The target was the ribonuclease P/MRP protein subunit POP5-like from Centruroides.

Target sequence: MVRIKNRYFVTEISTLDKISETTCLPINGRNIFEAVKEVLQRFHGDYGLGSCIYGMTIKMFNPLTRLFILRVHRECHPFVASTLPFVNKINGLKVKLTVLHFAGTIRSCLKFVIVYDIKKLDELIKLCNDQHLTEEAKVIMKECQKQLTGDEDLQEET

Starting minibinder sequence: MNYFVAELLIIIMKFAKKLSKPLVRRFLRAIKKFVRRKDDDAEEELKELRDLVKQVKNKNVKKVLEEFIDEFEEEEEEEEEEDD

Here is the predicted structure of the unmutated complex.
């Protein structure tokens, strides 16, 4: 029995115009999958597509935070890594994909998402003028990060 | 598990202007309970979150929150993974 090893791309979807970041993107995971599939075939041909498509899955897409996790088989990850930056349209919507993190486990991806979302939360908090809500949200997020990482809560920056 | 809570928190804060301030506070308290729970069973915490979602007036935000919670419950049922 062959054990399948996966690789994961944490990817952010940006729109190219100045539309509000609070708008829910009018796309779903299938739309993303088809867009990646199309560019993968265009850049790497039927061989690249055939190598990757079997194990390629969109996980955990959130149209409000605009992040998704793309799972692929380990052996074909270079085809996908070279493809993602060139996806410029999803279901007719003009986009830019930014790979934020690449990992071998979903747990590593989730750790990254938490840290990234803490930074994004800081930006959202500047738009919210209620300091009690913002401080409470920061405390909760730090608790989530601590429980997810286990022992990274005292990491000092020099 | 804590992935769900973190993403839910971001969603709530992203749409805080479309939610009433008292409702945002109730979401934050419910999320805090979820983070601090001591057992693996989140059914009570999830029911509390769903009740709060029912109070959301914006139909689009409400639908997204309901679907997000539904997807989490489905993943929870599939989360028993074998590392070998």
């Amino acid at each position: 029995m062959v054990r399948i090893k996966n690789r994961y791309f944490v990817t952010e979807i940006s729109t190219l115009d100045k539309i509000s970041e609070t708008t829910c993107l009018p796309i779903n995971g299938r739309n993303i999958f088809e867009a990646v599939k199309e560019v993968l075939q265009r850049f790497h041909g039927d061989y690249g597509l055939g190598s990757c498509i079997y194990g390629m899955t969109i996980k955990m897409f959130n149209p409000l935070t605009r992040l998704f996790i793309l799972r692929v088989h380990r052996e074909c990850h270079p085809f996908v890594a070279s493809t993602l930056p060139f996806v410029n349209k999803i279901n007719g919507l003009k986009v830019k994909l930014t790979v934020l993190h690449f990992a071998g486990t979903i747990r590593s991806c989730l750790k990254f998402v938490i840290v990234y979302d803490i930074k994004k939360l800081d930006e959202l908090i500047k738009l919210c003028n209620d300091q009690h809500l913002t401080e409470e949200a920061k405390v909760i997020m730090k608790e989530c990060q601590k429980q997810l990482t286990g022992d990274e809560d005292l990491q000092e920056e020099t | 598990m804590n992935y769900f809570v973190a993403e839910l928190l971001i969603i709530i804060m992203k749409f805080a202007k479309k939610l009433s301030k008292p409702l945002v506070r109730r979401f934050l308290r419910a999320i805090k309970k979820f983070v601090r729970r001591k057992d693996d069973d989140a059914e009570e915490e999830l029911k509390e979150l769903r009740d709060l979602v029912k109070q959301v007036k914006n139909k689009n935000v409400k639908k997204v929150l309901e679907e997000f919670i539904d997807e989490f419950e489905e993943e929870e049922e599939e989360e028993e993974e074998e590392d070998d």

The structures and outcomes described here are computed predictions, plausible but not verified by measurement.

Round 1 combined R36K, in the binder's second helix, with D83P, in its C-terminal tail. The variant was predicted to bind the target about as well as the starting design. Neither could be placed on the target with confidence, so there were no contacts to interpret, and the changes were dropped.

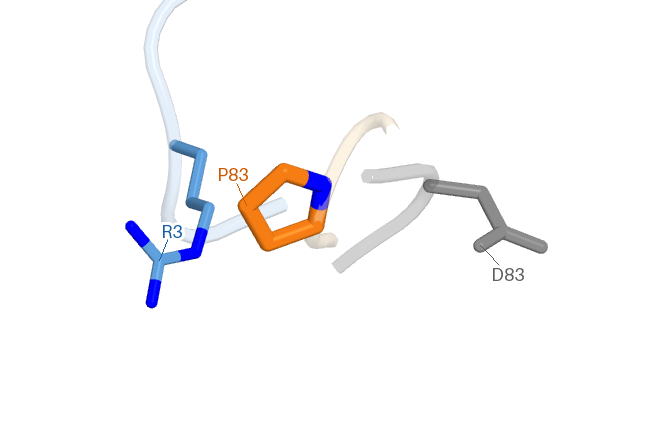
The D83P change near target Arg3, with the old side chain in gray, the new one in orange and the target residue in blue. Here and below, any dashes link polar atoms that lie close in one sampled model; some don't hold up in repeat predictions, and the text doesn't count them.

Round 2 made I10V in the first helix. The modelled complex bound more tightly than that of the starting design. The binder now had a defined position, with its Val10 against target Thr65, Asp117 and Leu121. Valine keeps isoleucine's branched, nonpolar character with one carbon fewer and may have fitted this space more easily, although there was no reliable earlier structure for comparison. The change was kept.

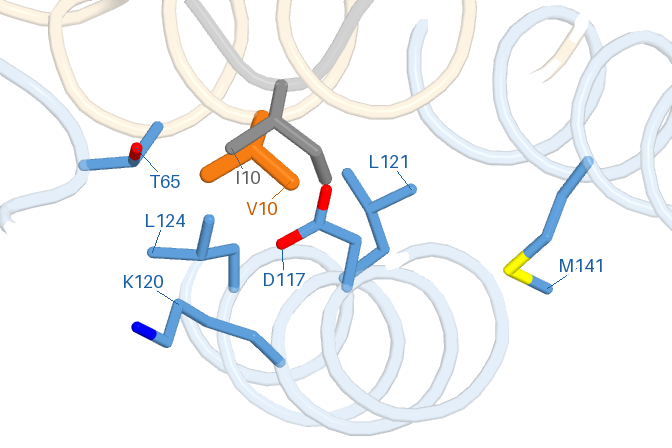
The I10V change with target Thr65, Asp117, Lys120, Leu121, Leu124 and Met141.

Round 3 introduced A6S and E7N in the first helix. The variant gained predicted affinity over the best design so far. Binder Ser6 retained alanine's contacts with target Ile114 and Asp117 and added a hydrogen bond to the aspartate. Binder Glu7 had hydrogen-bonded to target Asn62 and Thr65, but held its negative charge close to that of Asp117. Asn7 instead hydrogen-bonded to that aspartate, partly through the backbone. Replacing repulsion with hydrogen bonding probably helped, though neither change was tested alone. Farther away, binder Glu75 gained a salt bridge to target Lys59. Both changes were carried forward.

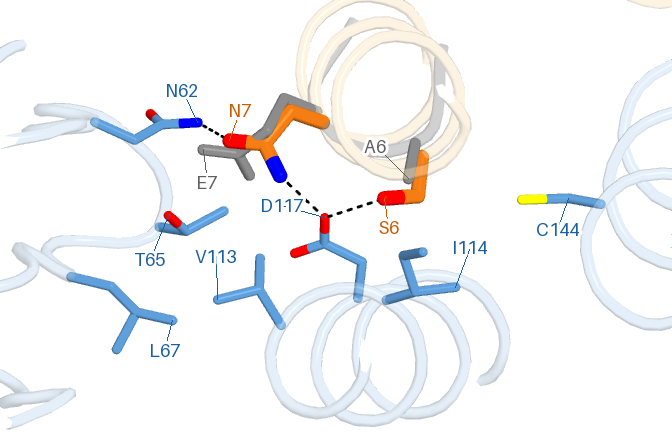
The A6S and E7N changes among target residues including Asn62, Thr65, Ile114 and Asp117.

Round 4 paired K18L in the first helix with V64W in the fourth. The variant was predicted to bind worse than the best design so far. Binder Lys18 had only grazed target Thr22, and leucine made no lasting contact. Binder Trp64 kept valine's contacts with target Cys24, Pro63 and Leu64 and also reached Asn62, but binder Glu75 lost its hold on target Lys59 and Met60. The bulky indole may have shifted the binder, although its effect was not isolated. The pair was discarded.

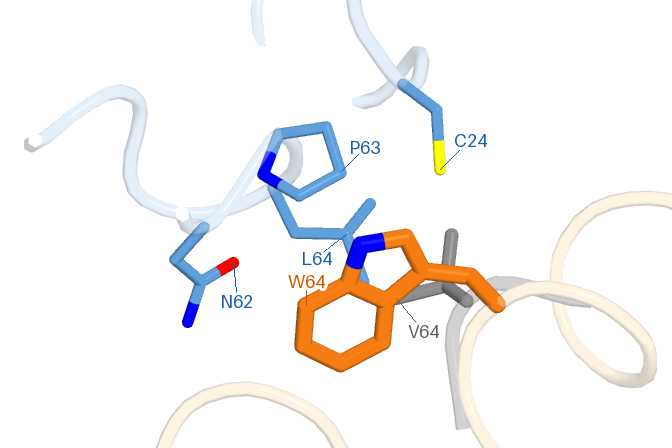
The V64W change beside target Cys24, Asn62, Pro63 and Leu64.

Round 5 tested K32L in the second helix. The complex was computed to bind about as tightly as that of the best design so far. Binder Lys32 had formed a salt bridge with target Glu136 and touched Ile140, whereas leucine lay against target Val139 and Ile140. Contacts from binder Arg36 to target Glu143 and binder Glu75 to target Met60 also disappeared. The added hydrophobic contact seemingly just offset the losses, and the change was not kept.

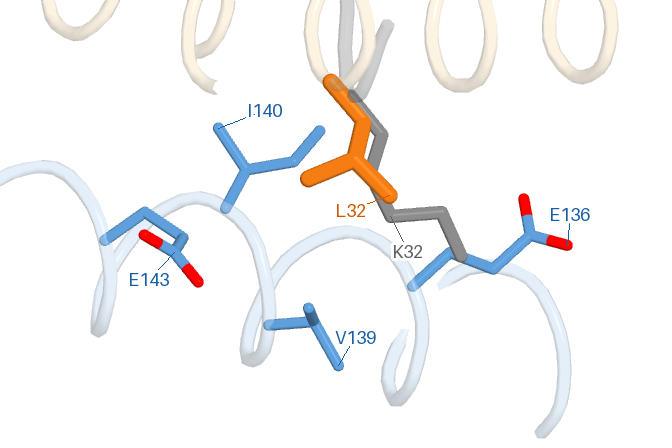
The K32L change with target Glu136, Val139, Ile140 and Glu143.

Round 6 brought together K14A, K32L and F68Q. This variant gained affinity in the prediction. In the first helix, Lys14 had reached target Glu21, Thr22 and Leu124 and hydrogen-bonded to the backbone of target Glu21 and Leu64. The small Ala14 simply rested against target Leu64 and Leu124. In the fourth helix, Phe68 had hardly met target Asn62, whereas Gln68 hydrogen-bonded to the backbone of target Phe61, in a strand. An amide is a natural partner for exposed backbone groups. Binder Leu32 again met target Val139 and Ile140. Since K32L alone had been neutral, the gain probably required one or both of the other changes. All three were carried forward.

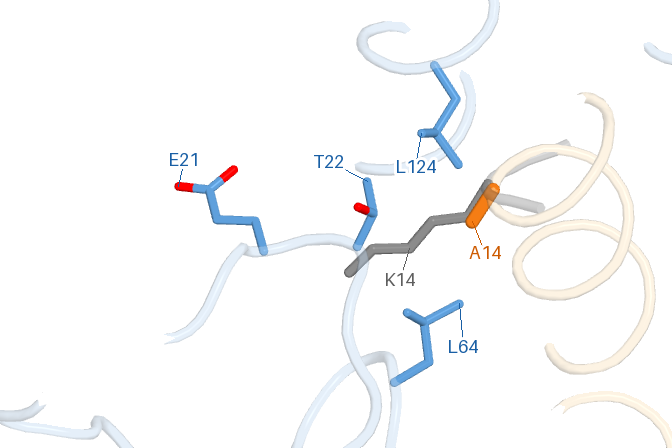
The K14A change with target Glu21, Thr22, Leu64 and Leu124.

Round 7 made V35S in the second helix and E75F in the tail. The variant was expected to bind better than the best design so far. Binder Val35 had leaned on target Glu143, while serine only brushed Glu143 and Gln147. Binder position 75 gave up its salt bridge to target Lys59 and its contact with Met60, and the new ring settled against target Lys59, Ile106 and Leu110. Covering that largely nonpolar patch may have been worth more than the ion pair, but the two changes could not be credited separately. Both were kept.

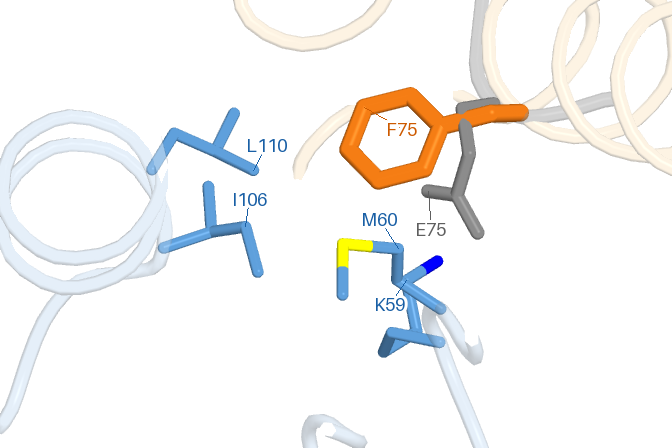
The E75F change with target Lys59, Met60, Ile106 and Leu110.

Round 8 tried Y3W at the start of the first helix. The modelled complex held together about as tightly as that of the best design so far. Tyrosine and tryptophan both touched target Met60, Leu110 and Ile114, so the larger ring found no new partner. The binder retained Tyr3.

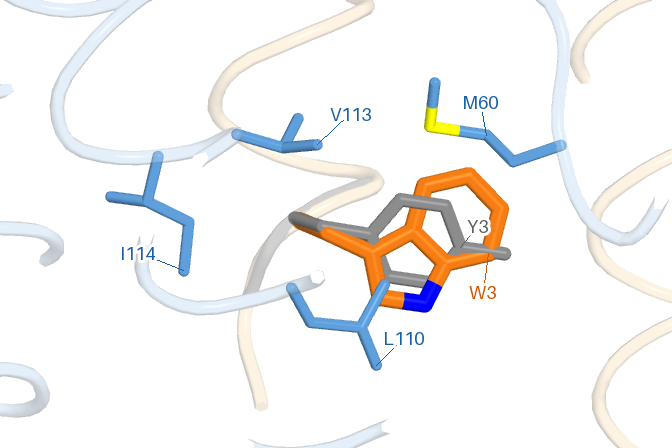
The Y3W change with target Met60, Leu110, Val113 and Ile114.

Round 9 made L9V in the first helix. The variant roughly kept its predicted affinity. Like leucine, valine met target Leu121, Ala137 and Ile140, and it also touched Met141, while binder Val10 reached target Lys120. This hydrophobic site appeared to accept either side chain, and the extra contacts brought no clear benefit. Leucine stayed.

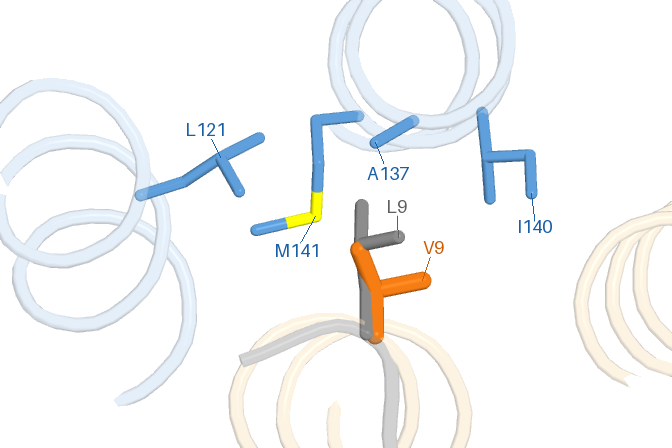
The L9V change with target Leu121, Ala137, Ile140 and Met141.

Round 10 combined V64W with D83W. The variant was predicted to bind worse than the best design so far. Binder Trp64 added target Thr23 to valine's contacts with Cys24 and Pro63. In the tail, Asp83 had formed a salt bridge with target Lys5, and tryptophan found no stable partner. Binder Asn7 and Val10 also lost packing against target Asn62 and Thr65, respectively. Either the added bulk at position 64 or the lost charge pair could have been responsible. Neither change was kept.

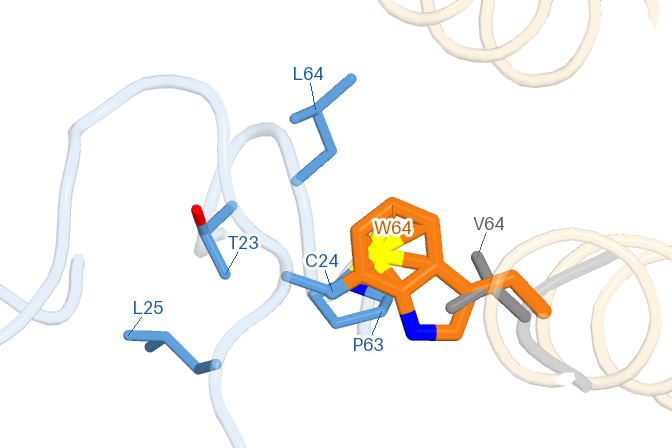
The V64W change with target Thr23, Cys24, Leu25, Pro63 and Leu64.

Round 11 placed I11S and F15T in the first helix. The complex was predicted to be about as tight as that of the best design so far. Binder position 11 exchanged contact with target Leu64 for a hydrogen bond to Asn62, and position 15 kept target Leu64 but lost Cys24. Among other shifts, binder Glu82 gained a salt bridge to target Lys5, while binder Gln68 lost its hydrogen bond to target Phe61. Gains and losses apparently balanced, and the pair was set aside.

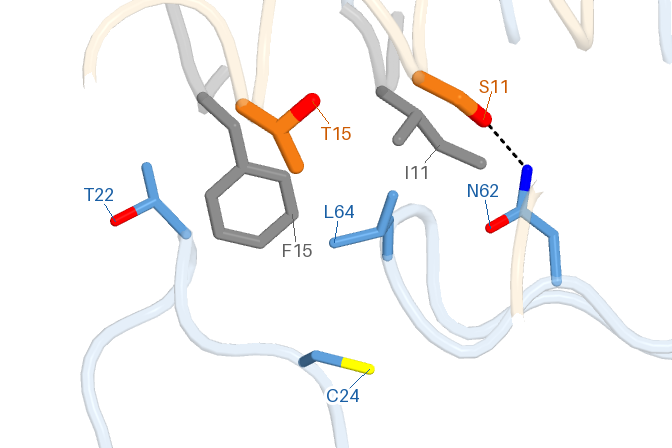
The I11S and F15T changes with target Thr22, Cys24, Asn62 and Leu64.

Round 12 tested F15N alone. The variant gained computed affinity over the best design so far. Binder Phe15 had lain against target Cys24 and Leu64, whereas asparagine only skimmed Thr22 and Cys24. Elsewhere, binder Glu81 gained contact with target Lys5, and binder Met13 lost contact with target Cys128. These contacts did not explain the improvement, though the aromatic ring was evidently dispensable. The change was carried forward.

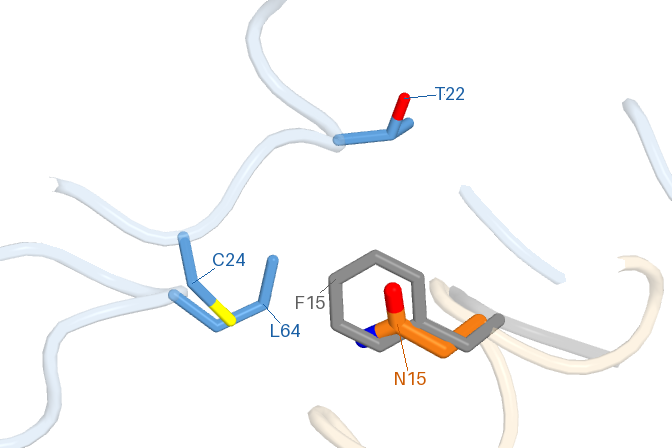
The F15N change with target Thr22, Cys24 and Leu64.

Round 13 made E80A in the tail. The variant was modelled as binding about as well as the best design so far. Binder Glu80 had only a glancing contact with target Arg3, and alanine had none that persisted. The backbone hydrogen bond between binder Glu76 and target Lys59 was lost, as was the contact of binder Glu81 with target Lys5, suggesting that these tail contacts contributed little. The change was dropped.

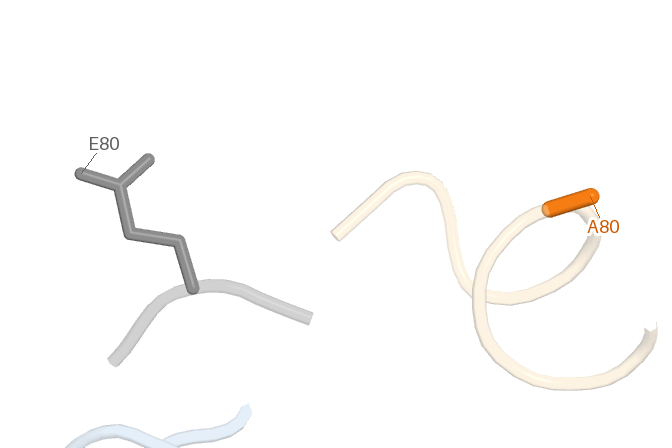
The E80A change, with the old binder laid onto the new pose and no target residue close enough to draw.

Round 14 returned to L9V, now in a binder carrying Asn15. The computed complex bound about as tightly as that of the best design so far. Valine again added target Met141 to leucine's partners. Small gains elsewhere, such as binder Ser6 meeting target Met141, came with losses, such as binder Val10 leaving target Thr65. The binder kept Leu9.

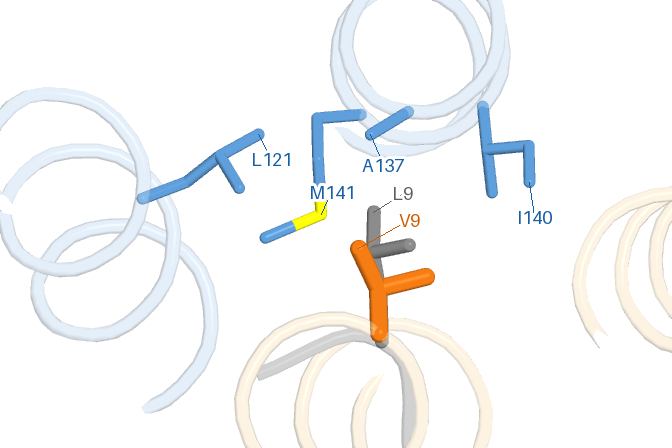
The L9V change amid target Leu121, Ala137, Ile140 and Met141.

Round 15 joined L9V to S35A. The variant's predicted affinity was essentially unchanged. Binder Val9 touched target Leu121 and Ile140 but lacked leucine's contact with Ala137. Binder Ala35, like serine, scarcely reached target Glu143 and Gln147, which suggested that the hydroxyl was doing little. Neither change was adopted.

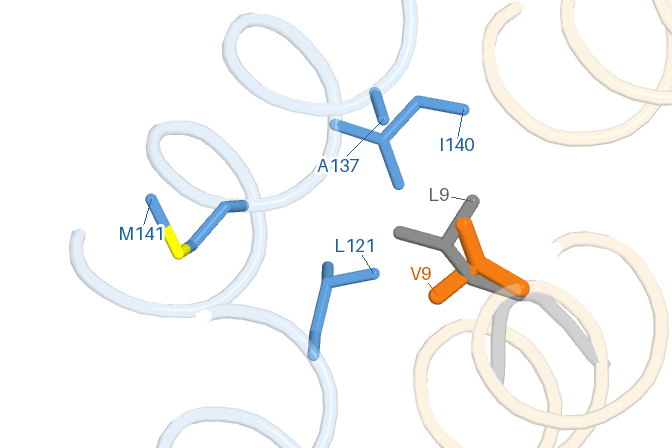
The L9V change beside target Leu121, Ala137, Ile140 and Met141.

Round 16 made R37G in the loop after the second helix. The variant was expected to bind about as well as the best design so far. Neither arginine nor glycine made a consistent contact with the target, which probably explained why so different a residue was tolerated. Binder Glu81 lost its contact with target Lys5 at no apparent cost. The arginine was retained.

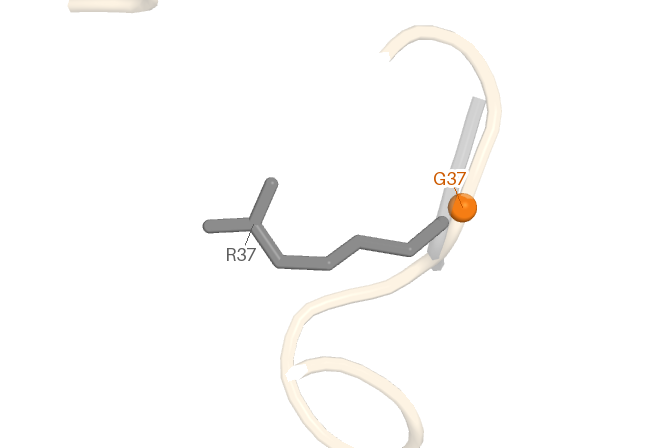
The R37G change, with no target residue near enough to be drawn.

Round 17 combined K21R in the second helix with E79K in the tail. The modelled complex was about as tight as that of the best design so far. Binder Arg21 preserved lysine's salt bridge to target Asp130, so either positive side chain seemed to serve. Binder Glu79 had just grazed target Arg3, and lysine found no lasting partner. Binder Asn2, Glu76 and Glu81 lost contacts with target Gln147, Lys59 and Lys5, respectively, without a clear penalty. The changes were not kept.

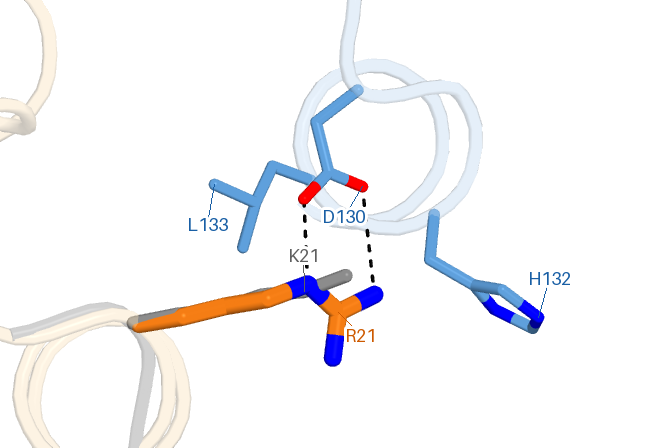
The K21R change with target Asp130, His132 and Leu133.

Round 18 made Y3W, L9V and A16Q, all in the first helix. The variant kept about the same predicted affinity. Binder Trp3 added target Ile114 to tyrosine's contacts with Met60 and Leu110, and binder Val9 added target Met141. Binder Gln16 brushed target Cys128 and Leu133, where alanine had made no regular contact. Neighbouring contacts again shifted both ways, so the packing seemed to have been rearranged without being improved. None of the changes was adopted.

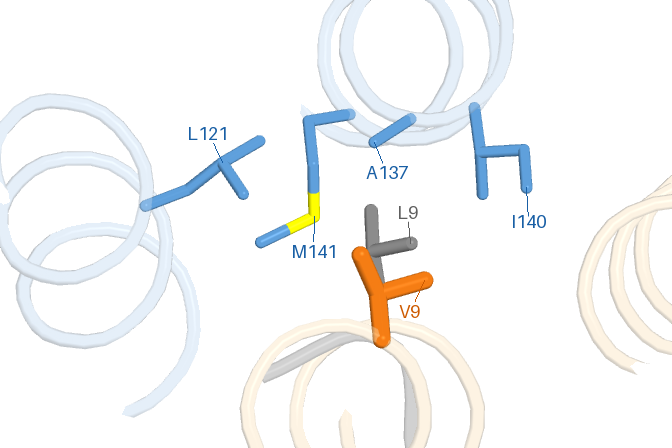
The L9V change surrounded by target Leu121, Ala137, Ile140 and Met141.

The best design overall came from round 12 and carried A6S, E7N, I10V, K14A, F15N, K32L, V35S, F68Q and E75F. It was predicted to bind far better than the starting design, with a confidently modelled interface.

Final sequence: MNYFVSNLLVIIMANAKKLSKPLVRRFLRAILKFSRRKDDDAEEELKELRDLVKQVKNKNVKKVLEEQIDEFEEFEEEEEEEDD

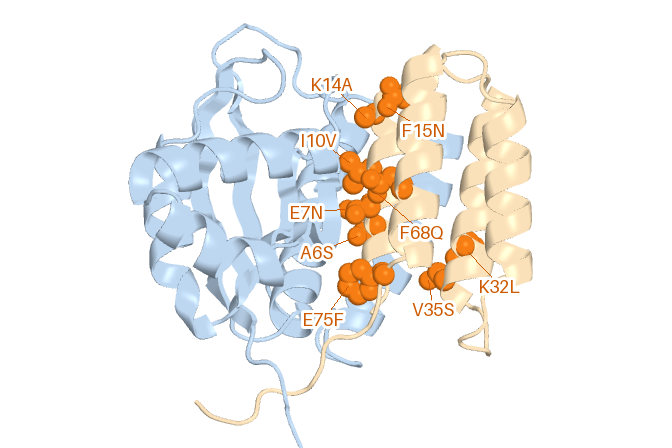
The whole final complex, with the target in pale blue, the binder in pale orange and the side chains that differ from the start as orange spheres.

The predictions favored a binder with small or medium nonpolar side chains against the target's helices. Binder Leu9, Val10, Met13 and Ala14 covered a surface including target Leu64, Leu121, Leu124, Ala137 and Ile140, while binder Val24, Leu28, Ile31 and Leu32 covered target Leu133, Val139 and Ile140. Valine was preferred to isoleucine at binder position 10, whereas position 9 accepted leucine or valine. Aromatic rings suited binder position 3, by target Met60 and Leu110, and, as part of a paired change, position 75, by target Ile106 and Leu110.

Around this core, the favored designs offered neutral hydrogen-bonding groups: binder Ser6 and Asn7 to target Asp117 and Asn62, and binder Gln68 to the backbone of target Phe61. Asparagine was also preferred to phenylalanine at binder position 15. Positive side chains at binder positions 21, 25 and 36 met target Asp130, Glu136 and Glu143, and binder Glu78 paired with target Lys59 and Arg71. The predictions argued against a negative charge beside target Asp117 and against tryptophan at binder position 64, although both cautions rested on changes made in combination.